Minibinder variants against holo-[acyl-carrier-protein] synthase

Target, from an Acholeplasmataceae bacterium: MKNIGIDIVKLERFRDFLENKKKCARILSEKEIAVFENISSPTRRLEYLAGRFAAKEAIIKAVSCLGIGFSYADLSILNDEKGAPFLECEKLSDHDIIISISHTGSDAVAVAVLKCKSQVFLVSER

Starting binder, 65 residues: GAKKLLKKMIKNFEKMKKNAKDEEDKEDLSIVIEIFEKYLKMDPEDDEKAIKKLAKFIDAFLKEQ

Computed backbone of the complex, before any changes:
């Protein structure tokens, strides 16, 4: 394990985002927008937005040691067949990141773990 | 609140650890779980402050590595 990032946000912060596609596009990648548009429940839409924001903040903190700049659109957090979140990001294709997202009716929290590379000579940092 | 969220995250990490194929991943997840459990044993208060204090706790832990 190389680094960990964590972030928490209030769900209410994103309530007015539900009616504003431009604001949503500042947080969500194109692939995430496709998923978001198929969520009908306002509560689940709010949880999705808050969870993705917290996860992206956590990821940016976890990878800060790499010296790479990101926009939120660079990061796509998708779900596998078992529903587990994973990161799709070209800038981080040489790195493995573990993501966990949890929420209640009021808050979303996310953790991102930057794993060690399997081969030393592939590591650009010292 | 915050304690409930942290307990949910521990359960998620436990599930990920059980399903992990790589021993290095299992070790990393064990360390994350230990950090969260140690923090919860400190009996944190306040929902928002608890997570911010955990972030500082994590930062201190990682500086020692």
């Amino acid at each position: 394990m190389k680094n960990i990032g964590i972030d928490i946000v209030k769900l209410e912060r994103f309530r007015d985002f539900l009616e504003n596609k431009k604001k949503c596009a500042r947080i969500l990648s194109e692939k995430e927008i496709a998923v978001f548009e198929n969520i009908s429940s306002p509560t689940r839409r709010l949880e999705y937005l808050a969870g993705r924001f917290a996860a992206k903040e956590a990821i940016i903190k976890a990878v800060s040691c790499l010296g790479i700049g990101f926009s939120y659109a660079d990061l796509s957090i998708l779900n596998d067949e078992k529903g587990a979140p994973f990161l799709e990001c070209e800038k981080l294709s040489d790195h493995d990141i573990i993501i966990s997202i949890s929420h209640t009716g009021s808050d979303a929290v996310a953790v991102a773990v930057l794993k060690c590379k399997s081969q030393v000579f592939l590591v650009s940092e010292r | 609140g915050a304690k409930k969220l942290l307990k949910k995250m521990i359960k998620n990490f436990e599930k990920m650890k059980k399903n992990a194929k790589d021993e290095e991943d299992k070790e990393d997840l064990s360390i994350v779980i230990e950090i969260f459990e140690k923090y919860l044993k400190m009996d944190p208060e306040d929902d928002e402050k608890a997570i911010k204090k955990l972030a500082k706790f994590i930062d201190a832990f990682l500086k020692e590595q």

The site is mostly β-sheet. Binder helix 1 lies along target S100 to T104 and reaches V109 and V111. Helix 2 meets target M1, I98 and K115, and helix 3 covers target N3, I4, I6 and I8. All structures and outcomes here are computed rather than measured, so real binding may differ. Each variant is built on, and compared with, the best design so far, called the working design.

1. L5→N with F13→L and L62→F is predicted to bind far more weakly. No reliable pose emerges. Binder L5 rests against target S102, H103, T104, D107 and V109, while F13 covers target S100 and V111 and L62 meets target N3. Polar asparagine may suit the leucine's niche poorly, but the three effects cannot be separated.

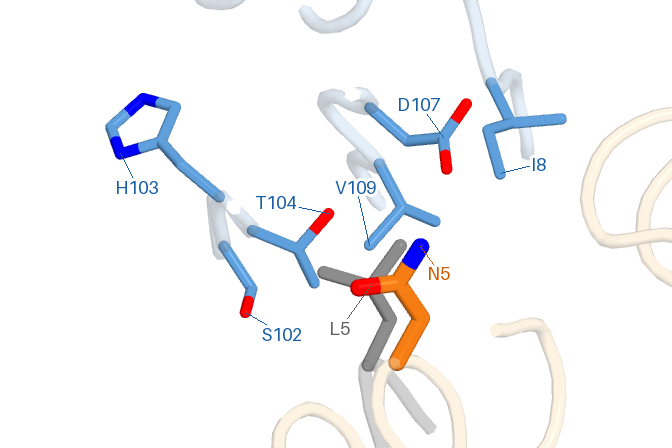
L5→N beside target S102, H103, T104 and V109, with the old side chain gray, the new one orange and target residues blue. Each close-up shows one of several predicted models, with close polar atoms joined by dashes; a bond that most other predictions lack is treated as absent in the text.

2. F13→M with M16→Q is superior by the score and becomes the working design. In helix 1, M13 keeps target S100 but lets go of V111. Q16 trades packing on target I98 for hydrogen bonds to S100 and the I99 backbone, and binder N12 gains one to the target I101 backbone. Amides can both donate and accept hydrogen bonds, which plausibly suits this exposed strand.

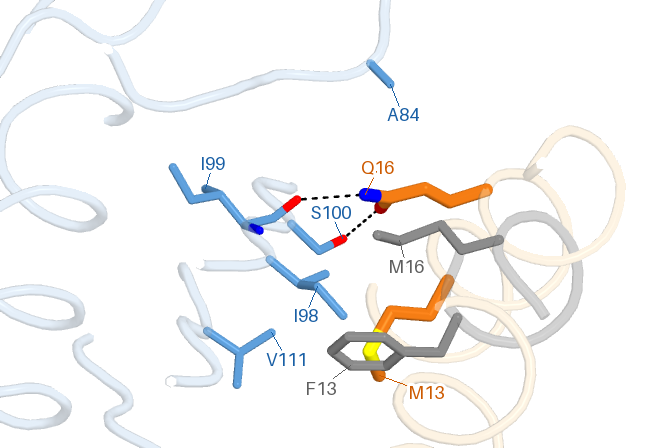
M16→Q and F13→M near target I98, I99, S100 and V111.

3. Combining K8→E, Q16→R and D25→M gives a far inferior score. The binder has no dependable placement. The replaced residues supply hydrogen bonds to the target H103 backbone (K8) and to I99 and S100 (Q16), plus a salt bridge to target K115 (D25). Any of these changes could be responsible.

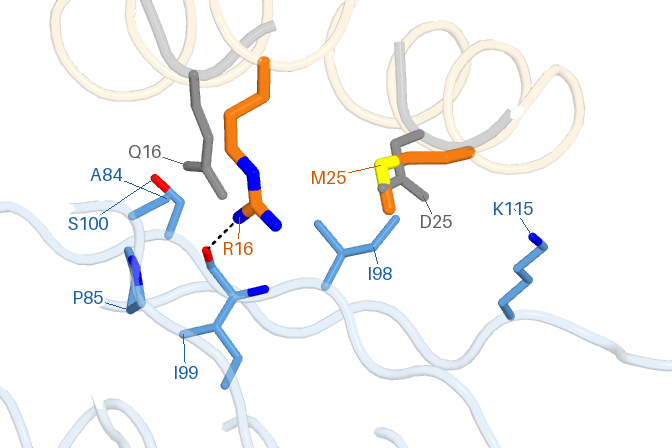
Q16→R and D25→M near target I99, S100 and K115.

4. Q16→Y with I51→F is predicted to bind more weakly. Y16 lies against target A84 without glutamine's hydrogen bonds, and binder M13 loses target S100. In helix 3, F51 keeps target I6 and I8 and adds V109. The extra packing apparently does not repay the losses along helix 1.

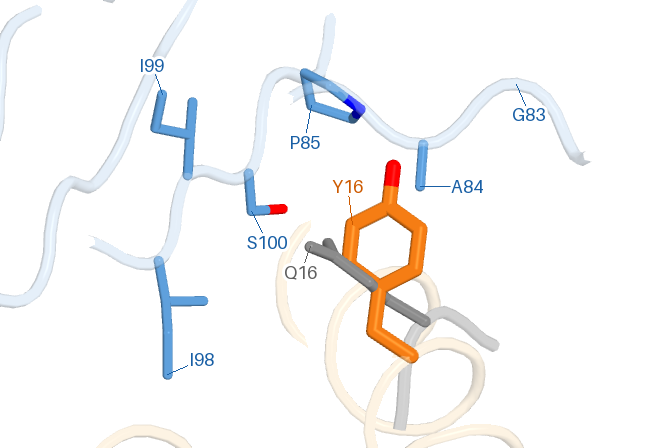
Q16→Y near target A84, I99 and S100.

5. With L5→Y and N12→M, predicted binding is much weaker. The model cannot place this variant with confidence. Tyrosine may be too bulky for the niche between target I8, T104 and V109, and methionine cannot reproduce the hydrogen bonds from N12 to target S102 and the I101 backbone.

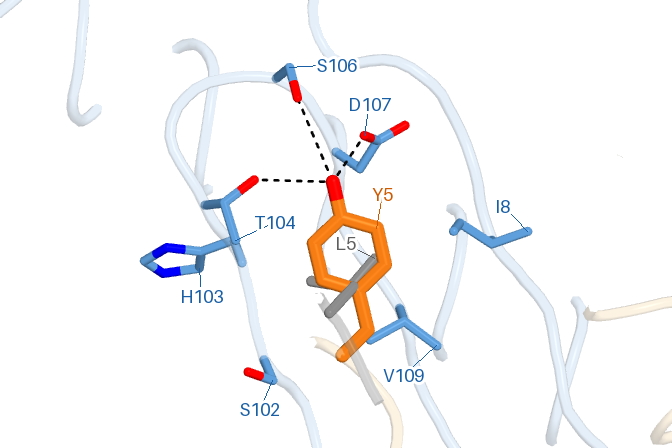
L5→Y among target I8, H103, T104 and V109.

6. A2→V with M9→F leaves the score about level, and the working design stays. Neither residue at binder position 2 holds a steady target contact. F9 keeps methionine's packing on target S100, S102, V109, A110 and V111 and adds I101, so this patch seems to tolerate a ring.

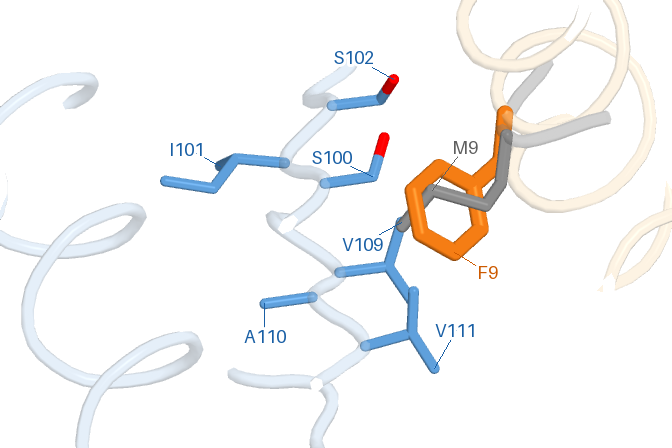
M9→F against target S100, I101, V109 and V111.

7. L5→N with A55→L is far inferior by the score. There is no trustworthy pose to inspect. Binder A55 only grazes target I6, and leucine could crowd that spot. The mutation shared with variant 1, however, casts suspicion on asparagine at position 5.

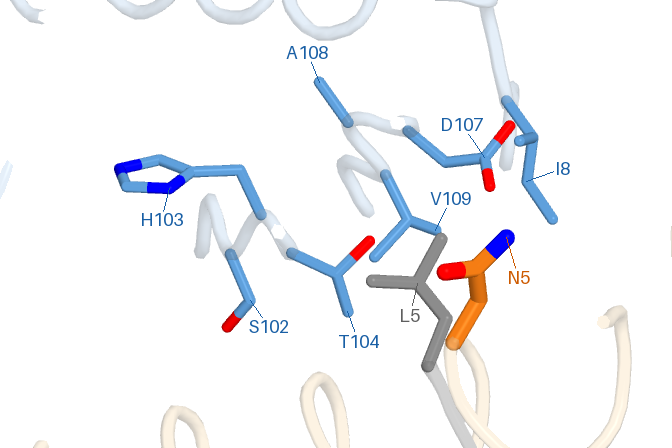
L5→N near target I8, T104 and V109, with the variant laid onto the earlier design's pose.

8. Pairing L5→N with Q16→A is predicted to weaken binding greatly. Again the pose is unresolved. Alanine has no side-chain group to bond with target I99 or S100. L5→N has now fared badly with different partners, suggesting that position 5 needs a nonpolar side chain, although it is never tested alone.

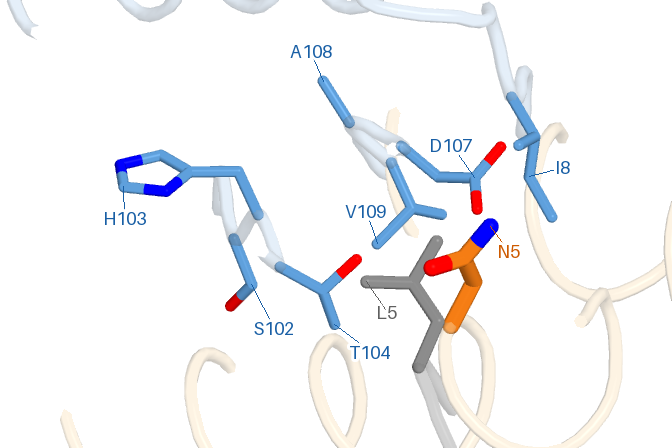
L5→N beside target S102, H103 and T104, with the variant superimposed on the earlier design's pose.

9. E24→N with I58→E scores as inferior. In helix 2, N24 nearly loses the contact that E24 makes with target K115. In helix 3, E58 keeps target I4 but loses I6, and a charge is probably unwelcome beside these isoleucines. Binder E48 gains a salt bridge to target K10 but also approaches the like-charged D107.

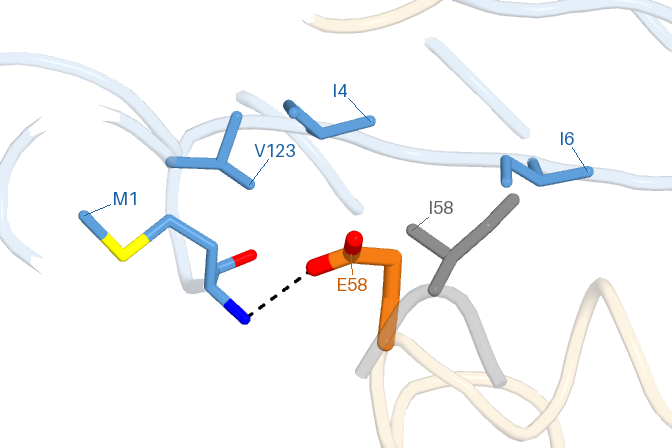
I58→E near target I4 and I6, with the old binder laid onto the new pose.

10. The variant carrying N12→Y and D28→V is predicted to bind more weakly. Y12 leans on target S100 in place of hydrogen bonding to I101 and S102. V28, in helix 2, keeps target I98 and adds V113 but forfeits the salt bridge to target K2. Both mutations exchange polar bonds for packing, which may be the cost.

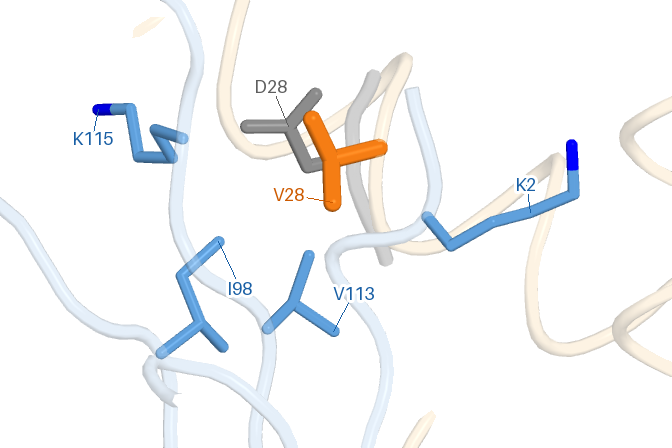
D28→V among target K2, I98 and V113.

11. M9→L, E23→P and L29→F together are predicted to bind far more tightly, and all three enter the working design. L9 keeps target S100, S102, V109 and V111, swapping A110 for I101. F29 sits on target I98 as leucine did, and position 23 has no steady target contact before or after. Binder N12 even loses its bond to target S102. These modest shifts do not explain so large a gain. Proline near the start of helix 2 may steady the fold, or the hydrophobic residues may fit more snugly.

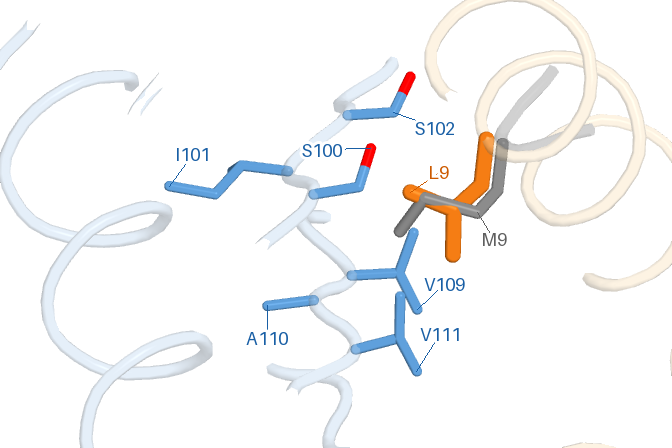
M9→L against target S100, I101, V109 and V111.

12. N12→G with I51→V is inferior by the score. G12 loses the hydrogen bond to the target I101 backbone and scarcely reaches S100, while V51 retains target I6 and I8. Binder K8 gains a backbone hydrogen bond to target S102. The missing amide and glycine's poor helix propensity are likelier causes than the smaller valine.

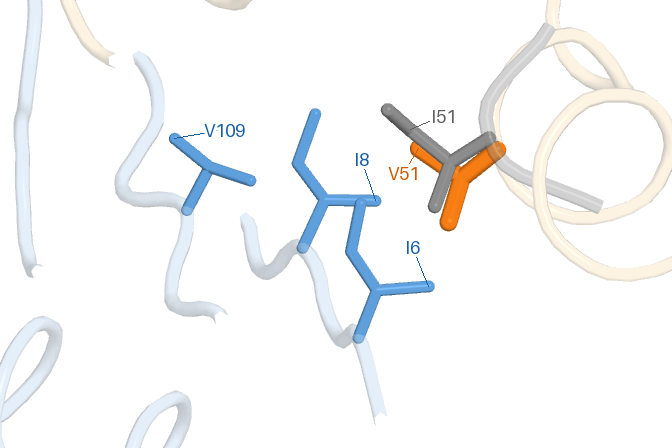
I51→V near target I6, I8 and V109.

13. Predicted binding is far weaker with Q16→Y and D25→F. Y16 settles on target A84 and P85, giving up the hydrogen bonds to I99 and S100. F25 contacts target D96 and I98 instead of pairing with K115. As in variant 4, aromatic packing seems a poor substitute for polar bonds here.

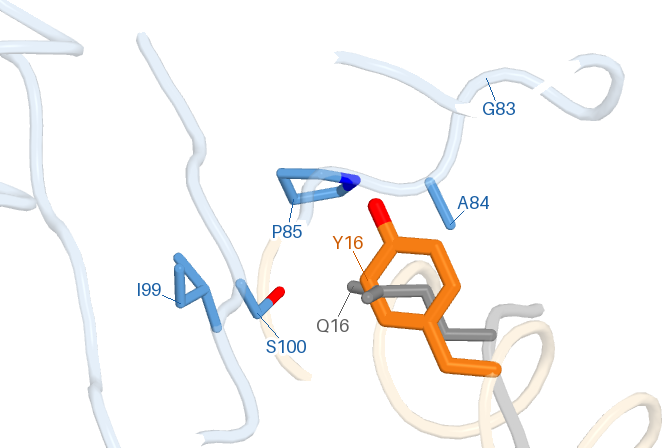
Q16→Y near target A84, P85, I99 and S100.

14. A2→V with L5→I is superior by the score and becomes the working design. V2 now reaches target I8. I5 leaves target I8 and H103, keeps T104, D107 and V109, and adds A108. Binder K4 gains target T104, N12 bonds to target S100, and I58 contacts target I6. V2 made no steady contact in variant 6, so it may depend on I5 or on the mutations adopted in between.

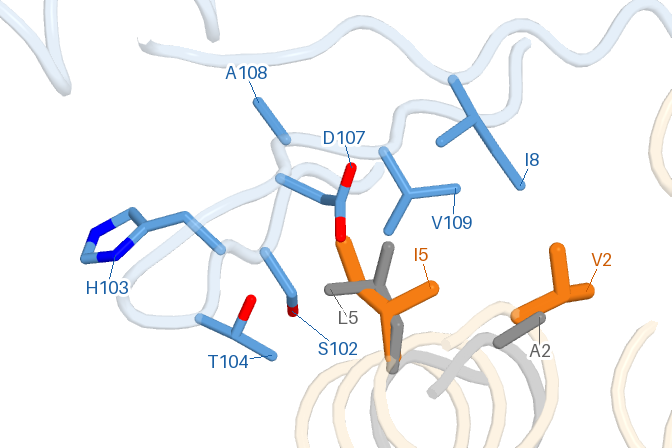
L5→I and A2→V near target I8, T104, A108 and V109.

15. I5→L, K8→V and D47→M yield a far inferior score. No convincing pose is found. Leucine served at position 5 in earlier designs, and binder D47 lies in a loop without steady target contact. The likeliest cause is K8→V, since valine's side chain cannot bond to the target H103 backbone, though an effect of D47→M on the fold remains possible.

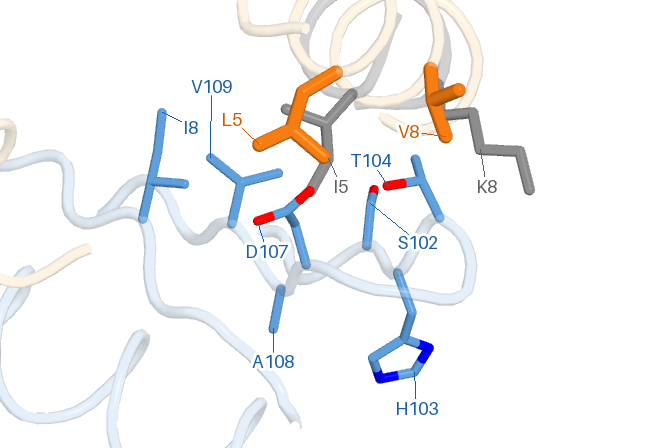
I5→L and K8→V near target H103, T104 and V109.

16. Q16→K with I58→V is predicted to bind much more weakly. K16 lies against target I98 without the hydrogen bonds to I99 and S100, and the shorter V58 keeps target I6 but loses I4. Binder V2 and K4 also lose target I8 and T104, suggesting that helix 1 shifts.

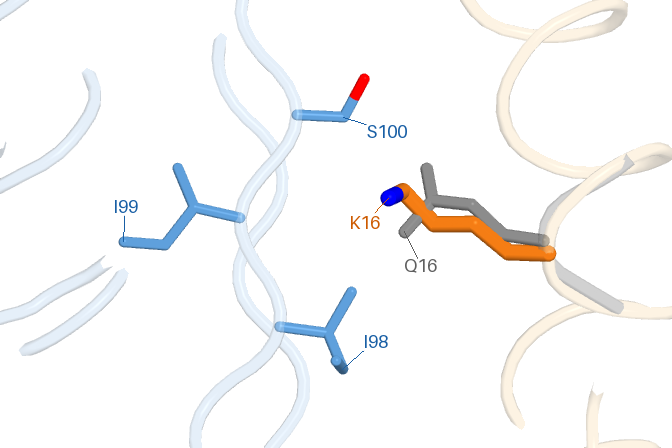
Q16→K near target I98, I99 and S100, with the old binder laid onto the new pose.

The best design is variant 14, which carries A2→V, L5→I, M9→L, F13→M, M16→Q, E23→P and L29→F. It is far superior to the start by the score, and its interface is predicted with confidence.

Final binder: GVKKILKKLIKNMEKQKKNAKDPEDKEDFSIVIEIFEKYLKMDPEDDEKAIKKLAKFIDAFLKEQ

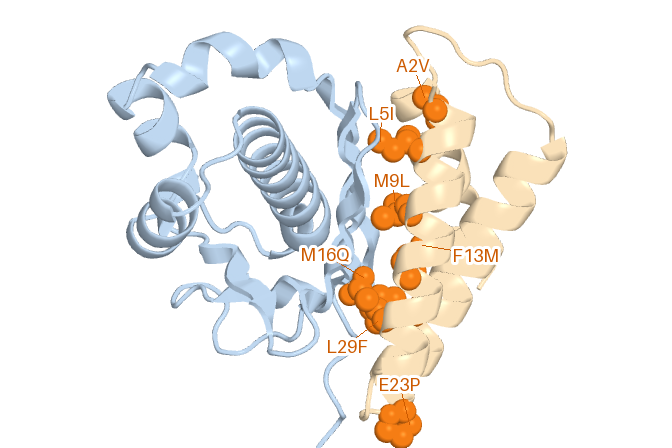
The final complex, with the target pale blue, the binder pale orange and side chains that differ from the start as orange spheres.

The predictions favor a binder that covers the sheet's hydrophobic residues while hydrogen bonding along target I99 to H103. Because mutations always come in groups, the preferences at single positions are inferences.

On helix 1, they favor an aliphatic side chain at position 5 beside target T104 and V109, and a hydrophobic one at 9 over V109 and V111, with V2 on target I8 and M13 on S100. The polar anchors are binder K8 to the target H103 backbone, N12 to S100 and the I101 backbone, and Q16 to S100 and the I99 backbone. Every variant that replaces one of these three scores lower.

On helix 2, the favored arrangement has acidic D25, joined by loop residue D22, pairing with target K115, while binder F29 covers target I98 and F36 covers I6 and V111. P23 accompanies the largest gain without steady target contact. On helix 3, binder I51, L54, I58 and L62 provide aliphatic cover for target I4, I6 and I8.

The changes to avoid, as modelled, are asparagine or tyrosine at binder position 5, a charged or shorter residue at 58, and trading the hydrogen bonds or salt bridges at 8, 12, 16, 25 and 28 for extra packing.